# Mutating a minibinder against a Beauveria beta-lactamase hydrolase-like protein

The target is a beta-lactamase hydrolase-like protein from Beauveria.

Target sequence: MVVIAYNSRHASTNSTGTAKETEPITHHVFEKVTGTWQYIVADPATASAAIIDPVLDFDPYLREIKTESADELLSIVRENGYKVDRILETHIHADHITAAAYLQHALRNDQDFAPSIGIGKRIETVQKLFSKRYCIPNDEIQNVHQCLFEDDEIFNLGDLQVQAIHLPGHTPDHMGYKIGGERV

Starting binder sequence: NSEEKYKLLIESVKQYLSIQVEKSGKSVSGLSDKEISDIAKKIIKNIKDKEYRKQAIYILMSKLLSQ

Predicted structure:
């Protein structure tokens, strides 16, 4: 589950200067085979963007993988002049194949740098369990993602702040990303 | 062209897992720890590119979590 929280509608201006409220721009693309919502969140001030939970299209009857939904995300990025800094995963997806690596390679070609792929650090517990249980060498399972977020870790998307939030509930590994305004 | 290589790699892993389930007469969750370990060993042995190996292992983990 992706949590995209709009943090504030309150413009706060001090008496000595002006602090403009910055609202993120959100695009969403539904992938209908898996029922997955994919997101682009952008900082309008800097054009920095993140892609969240991108998926490859998989037709189980034809056993084909297609990139149509991921390519729609790329079209939105190009049309809006975004620079994608990050690709974010909320969890390891059981029902589909992530497009994160596909998009990372495509965006490296488009923008002079590759976005980092990030996920919550709890993925390490899953990786350790699988490594131990199935006798998989650590160097074959580690370092899939360039960023591992601690619970409540704050990072930047342009001038916006993003907080990685552990979402307790149905699955133990889910992370949400709260995006937007100032936190005081 | 690297996008085509990732697509083919992912399809090969999914087909390999489907064949193992069909041979066992079980879902993926019906495979033993040894059978899953043997699938992982074959992925590691047969895929020379380290990045592609990691993606294949990641997909294996993903499918096992769905069971």

All structures and binding effects described here are predicted by computation rather than measured in a laboratory.

## 1. Glu3 to Gln

Q: Glu3, in the binder's first helix, only grazes the target's Ala106 and Asn109. What does mutating it to Gln do?

A: Predicted affinity is essentially unchanged, so the starting design remains the current lead. Gln3 rests against the target's Tyr102 and Ala106. The two side chains are similar in size, and the charge seems to matter little here.

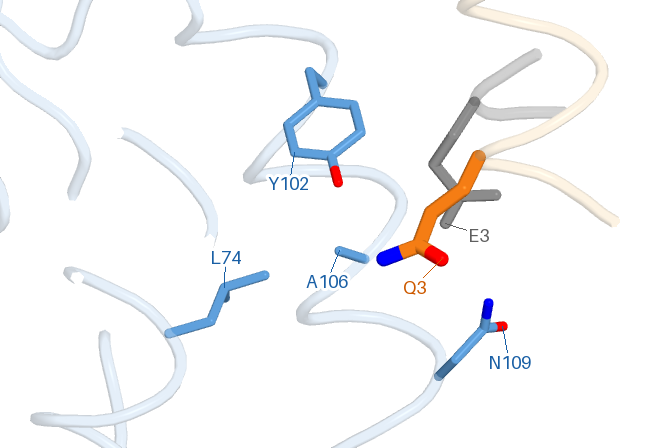
Glu3 to Gln near target Leu74, Tyr102, Ala106 and Asn109, with the old side chain in gray, the new one in orange and target residues in blue. These views use one predicted model apiece and draw its polar contacts as dashes; the text goes by what most predictions agree on, which may be fewer bonds.

## 2. Lys7 to Ile

Q: Lys7, a turn further along the binder's first helix, touches the target's Ile65. How does Ile compare?

A: This variant is predicted to bind more tightly and becomes the current lead. Ile7 keeps the contact with Ile65 and also reaches the target's Leu56, Thr67 and Tyr102. A branched hydrocarbon probably suits this largely nonpolar patch better than a flexible, charged chain.

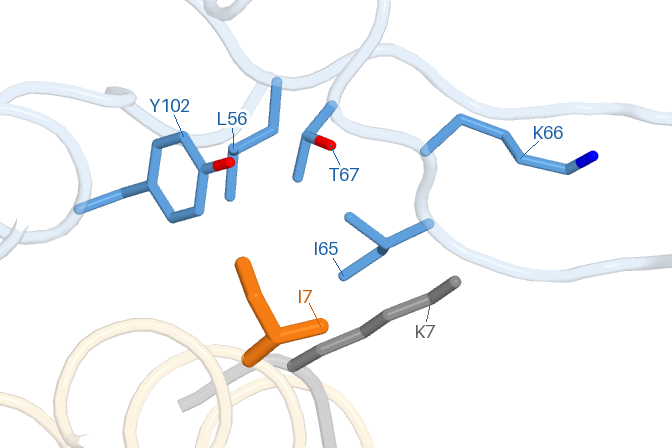
Lys7 to Ile, with target Leu56, Ile65, Lys66, Thr67 and Tyr102.

## 3. Arg53 to Ala

Q: In the binder's third helix, Arg53 lies against the target's Glu140 and forms a salt bridge with it. What happens with Ala?

A: The variant is much less likely to bind, by the model, and is set aside. It cannot be placed reliably on the target, so its contacts are unknown. Ala has neither the charge nor the reach of Arg, and losing the pairing with Glu140 is a plausible cause.

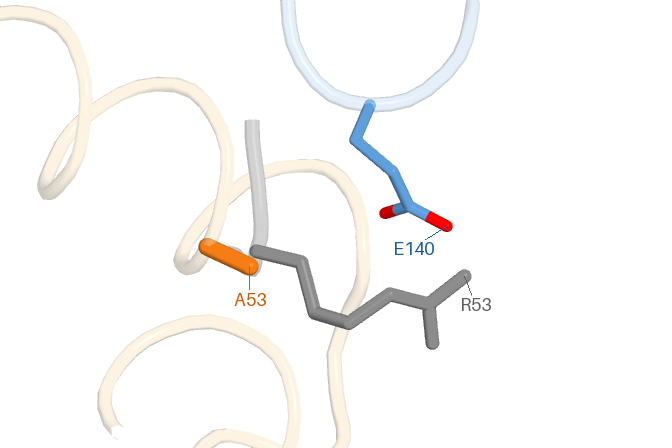
Arg53 to Ala, with target Glu140.

## 4. Ala40 to Gln

Q: Ala40, in the binder's second helix, sits against the target's Ile136. What is the effect of Gln?

A: Predicted affinity falls, and Ala40 stays. Gln40 still touches Ile136 and adds hydrogen bonds to the backbone of the target's Tyr134 and Cys135. These bonds may not repay the cost of confining a long polar side chain and stripping away its water.

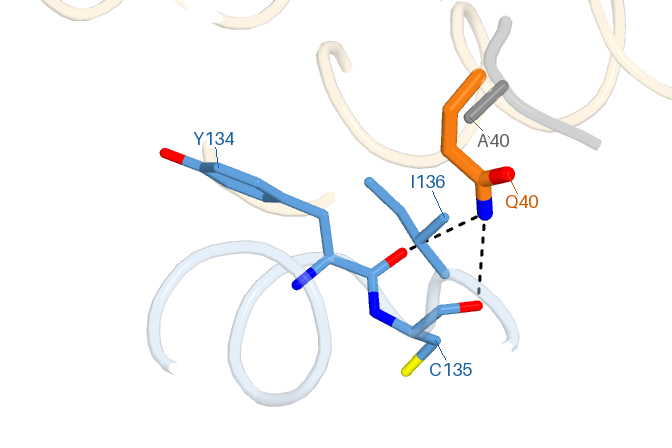
Ala40 to Gln, with target Tyr134, Cys135 and Ile136.

## 5. Ile7 to Thr

Q: The binder's Ile7 contacts the target's Leu56, Ile65, Thr67 and Tyr102. How does Thr fare in its place?

A: The result is a predicted loss, so Ile7 is kept. Thr7 makes no consistent contact with the target. Binder Ser2 and Glu3 also lose touch with target His105 and Ala106, and binder Glu11 loses its hydrogen bond to the backbone of Ile65. Thr is branched like Ile but smaller and more polar, and apparently holds this helix in place less well.

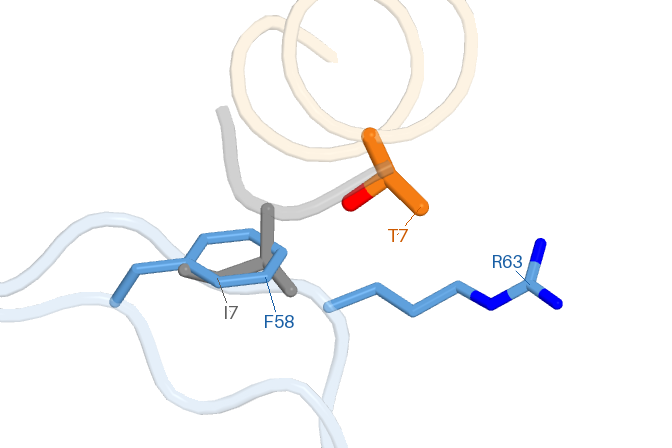
Ile7 to Thr, with the old binder overlaid on the new pose and target Phe58 and Arg63 shown.

## 6. Ile44 to Gln

Q: Ile44, in the binder's second helix, leans on the target's Glu140. What follows from changing it to Gln?

A: The variant is predicted to bind much more weakly and is dropped. Gln44 still meets Glu140, but binder Lys54 loses its hydrogen bond to the backbone of target Gln142. Farther off, binder Ser2 and Ile7 part from target His105 and Leu56. The local contact does not explain the loss; Ile44 may help brace the binder's helices.

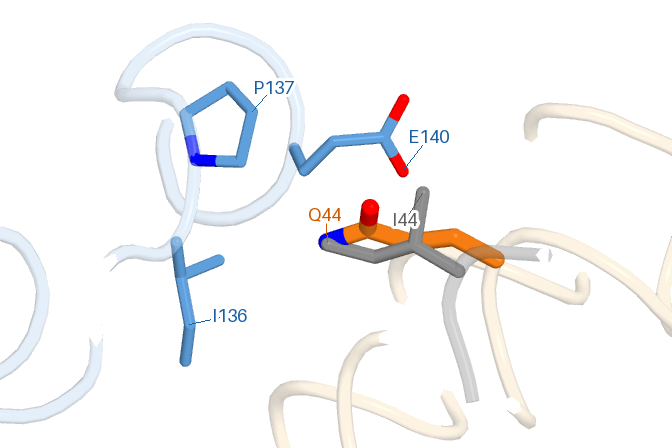
Ile44 to Gln, with target Ile136, Pro137 and Glu140.

## 7. Asp33 to Glu

Q: Asp33, in the binder's second helix, touches the target's Arg133 and Tyr134 and forms a salt bridge with Arg133. What does Glu do here?

A: The mutation is computed to be unfavorable, and Asp33 remains. Glu33 touches the same residues but loses the salt bridge, while binder Gln55 picks up a contact with target Ala101. The charge is unchanged, so the extra methylene probably puts the carboxylate in a poorer position.

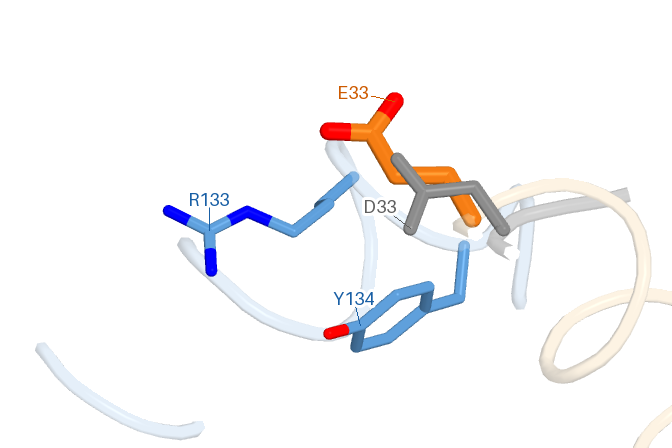
Asp33 to Glu, with target Arg133 and Tyr134.

## 8. Met61 to Phe

Q: Met61, in the binder's third helix, nestles among the target's Ile92, Val126, Gln127 and Phe130. What if it becomes Phe?

A: Predicted affinity falls sharply, so Met61 stays. Phe61 keeps Gln127 and Phe130 but trades Ile92 and Val126 for the target's Ile136 and Ile141. Binder Ile59 gains a contact with target Ile97, while binder Glu3 and Ile7 lose some of theirs. The rigid ring likely cannot follow the space that flexible Met fills, and shifts the binder.

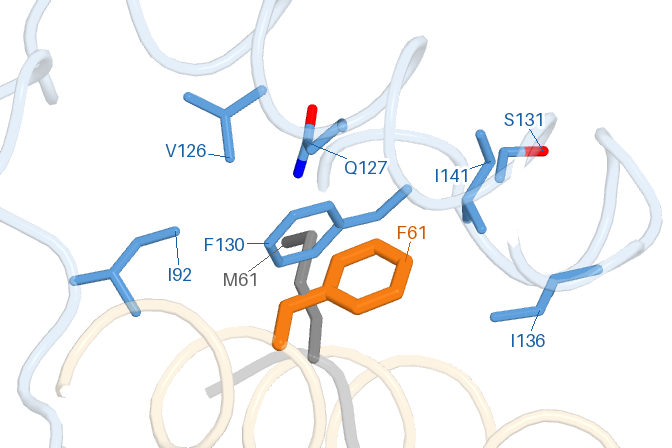
Met61 to Phe, with target Ile92, Val126, Gln127, Phe130, Ser131, Ile136 and Ile141.

## 9. Arg53 to Lys

Q: The binder's Arg53 makes its salt bridge with the target's Glu140. What is the outcome with Lys?

A: This is a large predicted loss, and Arg53 is retained. As with Ala, no dependable binding arrangement emerges. Positive charge alone therefore seems insufficient. The position may need Arg's longer reach and flat guanidinium group, which can offer a carboxylate paired hydrogen bonds.

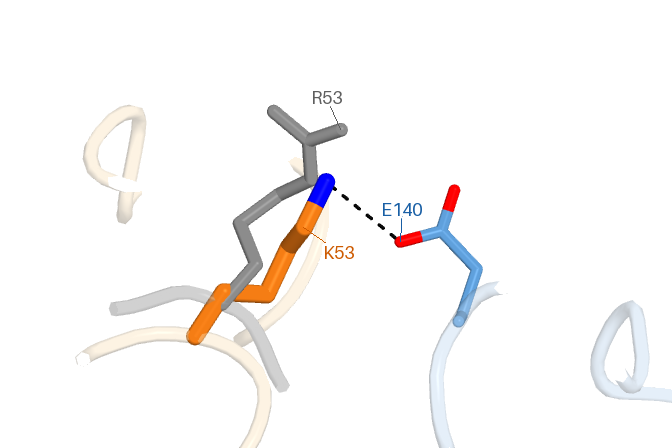
Arg53 to Lys, with target Glu140.

## 10. Ser66 to Gly

Q: Ser66, at the end of the binder's third helix, brushes the target's Ala94 and Asp95. How does Gly affect binding?

A: Predicted affinity rises, and this variant, which also carries Ile7, becomes the current lead. Gly66 makes only faint contact with Ala94, so the contacts do not explain the gain. Gly might let the helix end more comfortably beside this target loop.

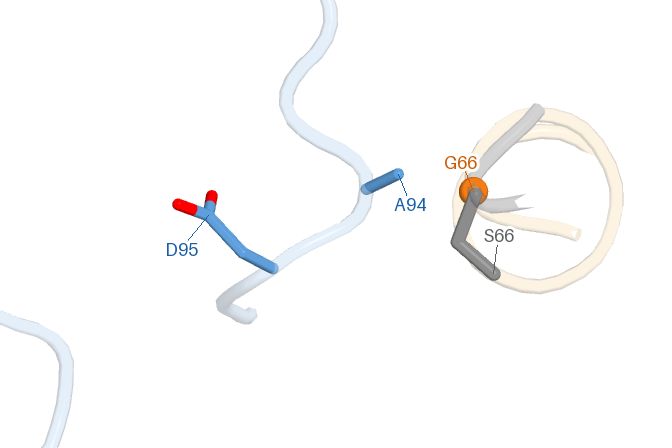
Ser66 to Gly, with target Ala94 and Asp95.

## 11. Ile7 to Ser

Q: The binder's Ile7 still lies against the target's Leu56, Ile65, Thr67 and Tyr102. What happens when it is mutated to Ser?

A: The variant is far less likely to bind, by the model, and Ile7 stays. Ser7 has no stable partner on the target, and binder Ser2 loses its hydrogen bond to target His105. New contacts from binder Ser18, Tyr58 and Ile59 to target Arg63, Thr98 and Ile97, respectively, do not compensate. Together with Lys and Thr, this suggests that position 7 needs nonpolar bulk.

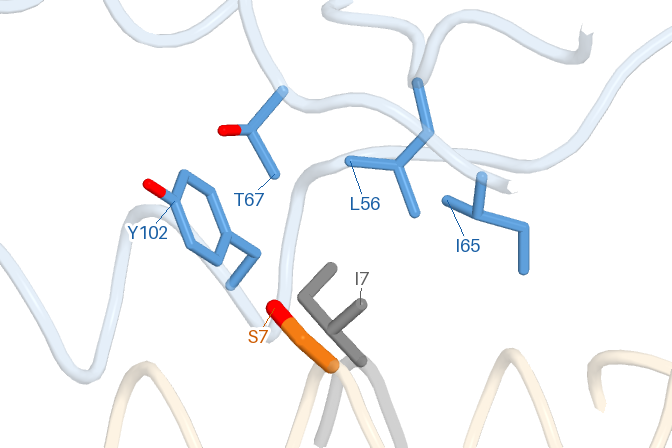
Ile7 to Ser, with target Leu56, Ile65, Thr67 and Tyr102.

## 12. Ile10 to Met

Q: Ile10, in the binder's first helix, contacts the target's Ile65 and Ile97. How does Met perform?

A: It is predicted to bind more weakly, leaving the current lead unchanged. Met10 loses Ile97 and only skims Ile65. Both side chains are hydrophobic, so the compact, branched shape of Ile is probably what fits here.

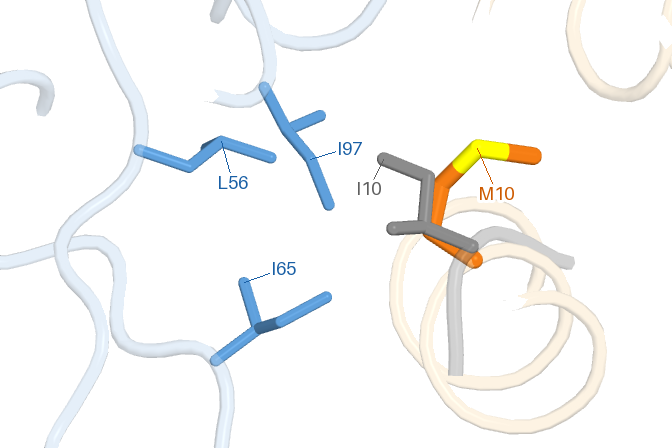
Ile10 to Met, with target Leu56, Ile65 and Ile97.

## 13. Tyr6 to Gln

Q: Tyr6, in the binder's first helix, rests on the target's Ala101 and Tyr102. What comes of replacing it with Gln?

A: The mutation is computed to be strongly unfavorable and is discarded. Gln6 finds no lasting contact, and binder Ser2 and Glu3 come away from target His105 and Ala106. The broad aromatic ring likely anchors this end of the binder against the target helix.

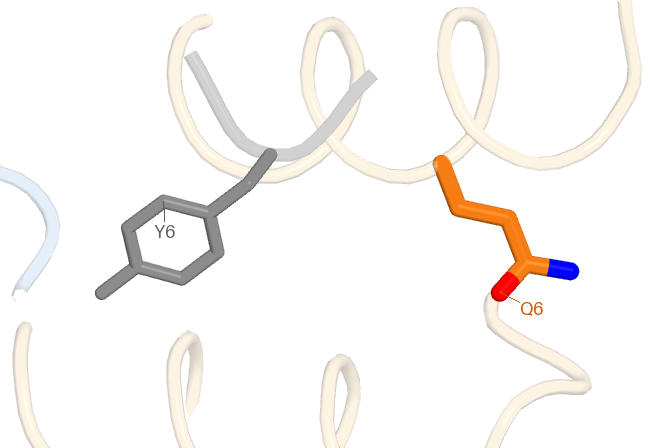
Tyr6 to Gln, with the old binder overlaid on the new pose and no target residue near enough to show.

## 14. Ile57 to Met

Q: Ile57, in the binder's third helix, meets the target's Ile136 and Ile141. What does Met change?

A: Predicted affinity drops, so Ile57 is kept. Met57 touches the same residues, and the contacts alone give no explanation. The more flexible Met may pay a higher price for being held still.

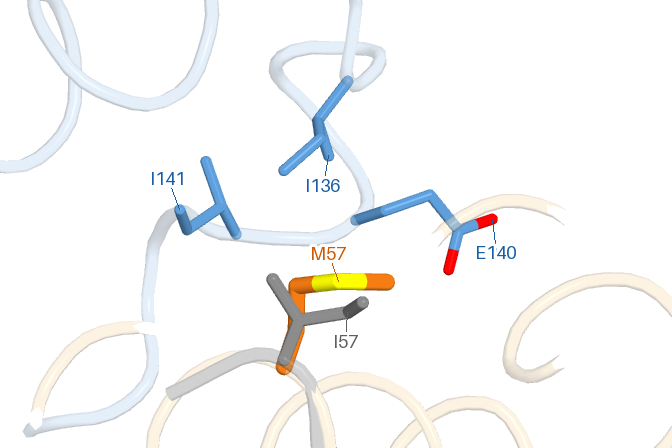
Ile57 to Met, with target Ile136, Glu140 and Ile141.

## 15. Lys14 to Leu

Q: Lys14, in the binder's first helix, lies across the target's Ile65 and Ile97. What is the result with Leu?

A: It brings a predicted gain and joins Ile7 and Gly66 in the current lead. Leu14 keeps both contacts and adds the target's Phe58, probably matching this greasy patch better than a charged residue does. The target's Arg63 also gains a backbone hydrogen bond from binder Gln15 and a salt bridge with binder Glu22. In exchange, binder Ile10 loses contact with Ile97, and binder Tyr58 loses its hydrogen bond to target His145.

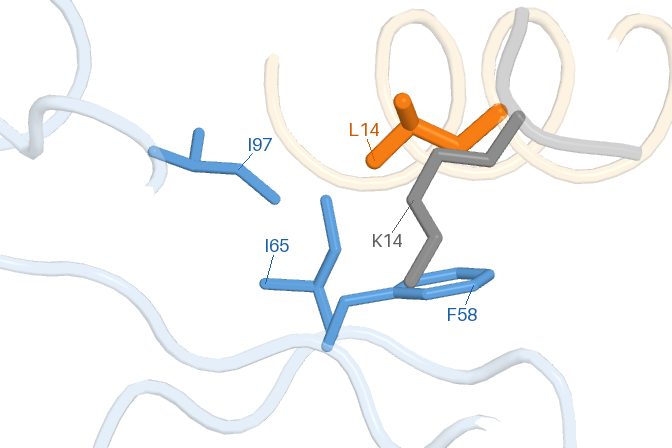
Lys14 to Leu, with target Phe58, Ile65 and Ile97.

## 16. Glu3 to Gln

Q: In the current lead, binder Glu3 touches the target's Tyr102, His105 and Ala106 and hydrogen-bonds to its Asn109. What does Gln do in this setting?

A: Predicted binding again stays about level, and Glu3 remains. Gln3 reproduces all these contacts, including the hydrogen bond, which suggests that none of them needs a negative charge.

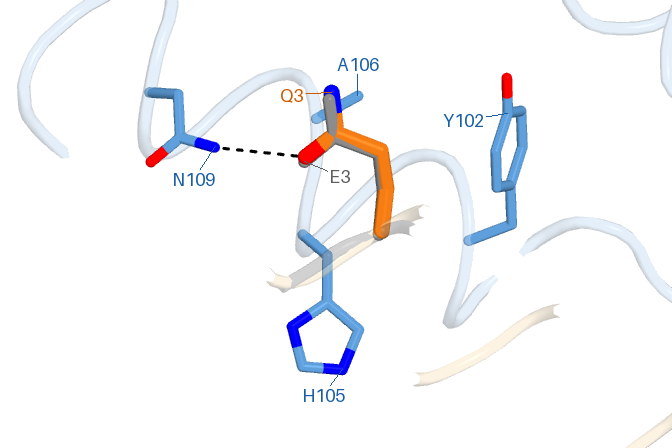
Glu3 to Gln, with target Tyr102, His105, Ala106 and Asn109.

## The best design

The best design comes from variant 15 and carries Lys7 to Ile, Lys14 to Leu and Ser66 to Gly. It is predicted to bind much more tightly than the starting design, with a confidently modelled interface.

Final binder sequence: NSEEKYILLIESVLQYLSIQVEKSGKSVSGLSDKEISDIAKKIIKNIKDKEYRKQAIYILMSKLLGQ

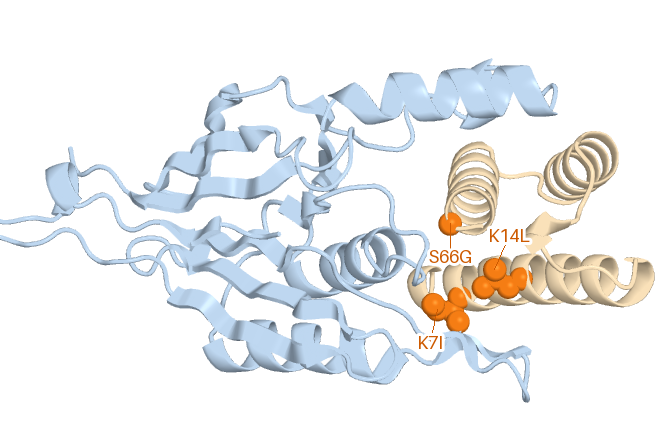
The whole final complex, with the target in pale blue, the binder in pale orange and the side chains that differ from the start as orange spheres.

## What this target wants from a binder

Along the binder's first helix, the predictions favor hydrophobic Ile7, Ile10 and Leu14 over the patch around target Ile65, and aromatic Tyr6 against target Ala101, Tyr102 and His105. Position 3 accepts Glu or Gln.

In the second helix, they favor short, acidic Asp33 for target Arg133, small Ala40 beside target Ile136, and nonpolar Ile44. In the third, they favor Arg53 for target Glu140, branched Ile57 against target Ile136 and Ile141, flexible Met61 between target Ile92 and Phe130, and Gly at position 66.

The predictions argue against polar or charged residues at binder positions 7 and 14, and against Gln at 6, 40 and 44. They also warn against swaps that look conservative: Lys for Arg53, Glu for Asp33, Met for Ile10 or Ile57, and Phe for Met61. On this target, length and shape appear to count as much as charge or hydrophobicity.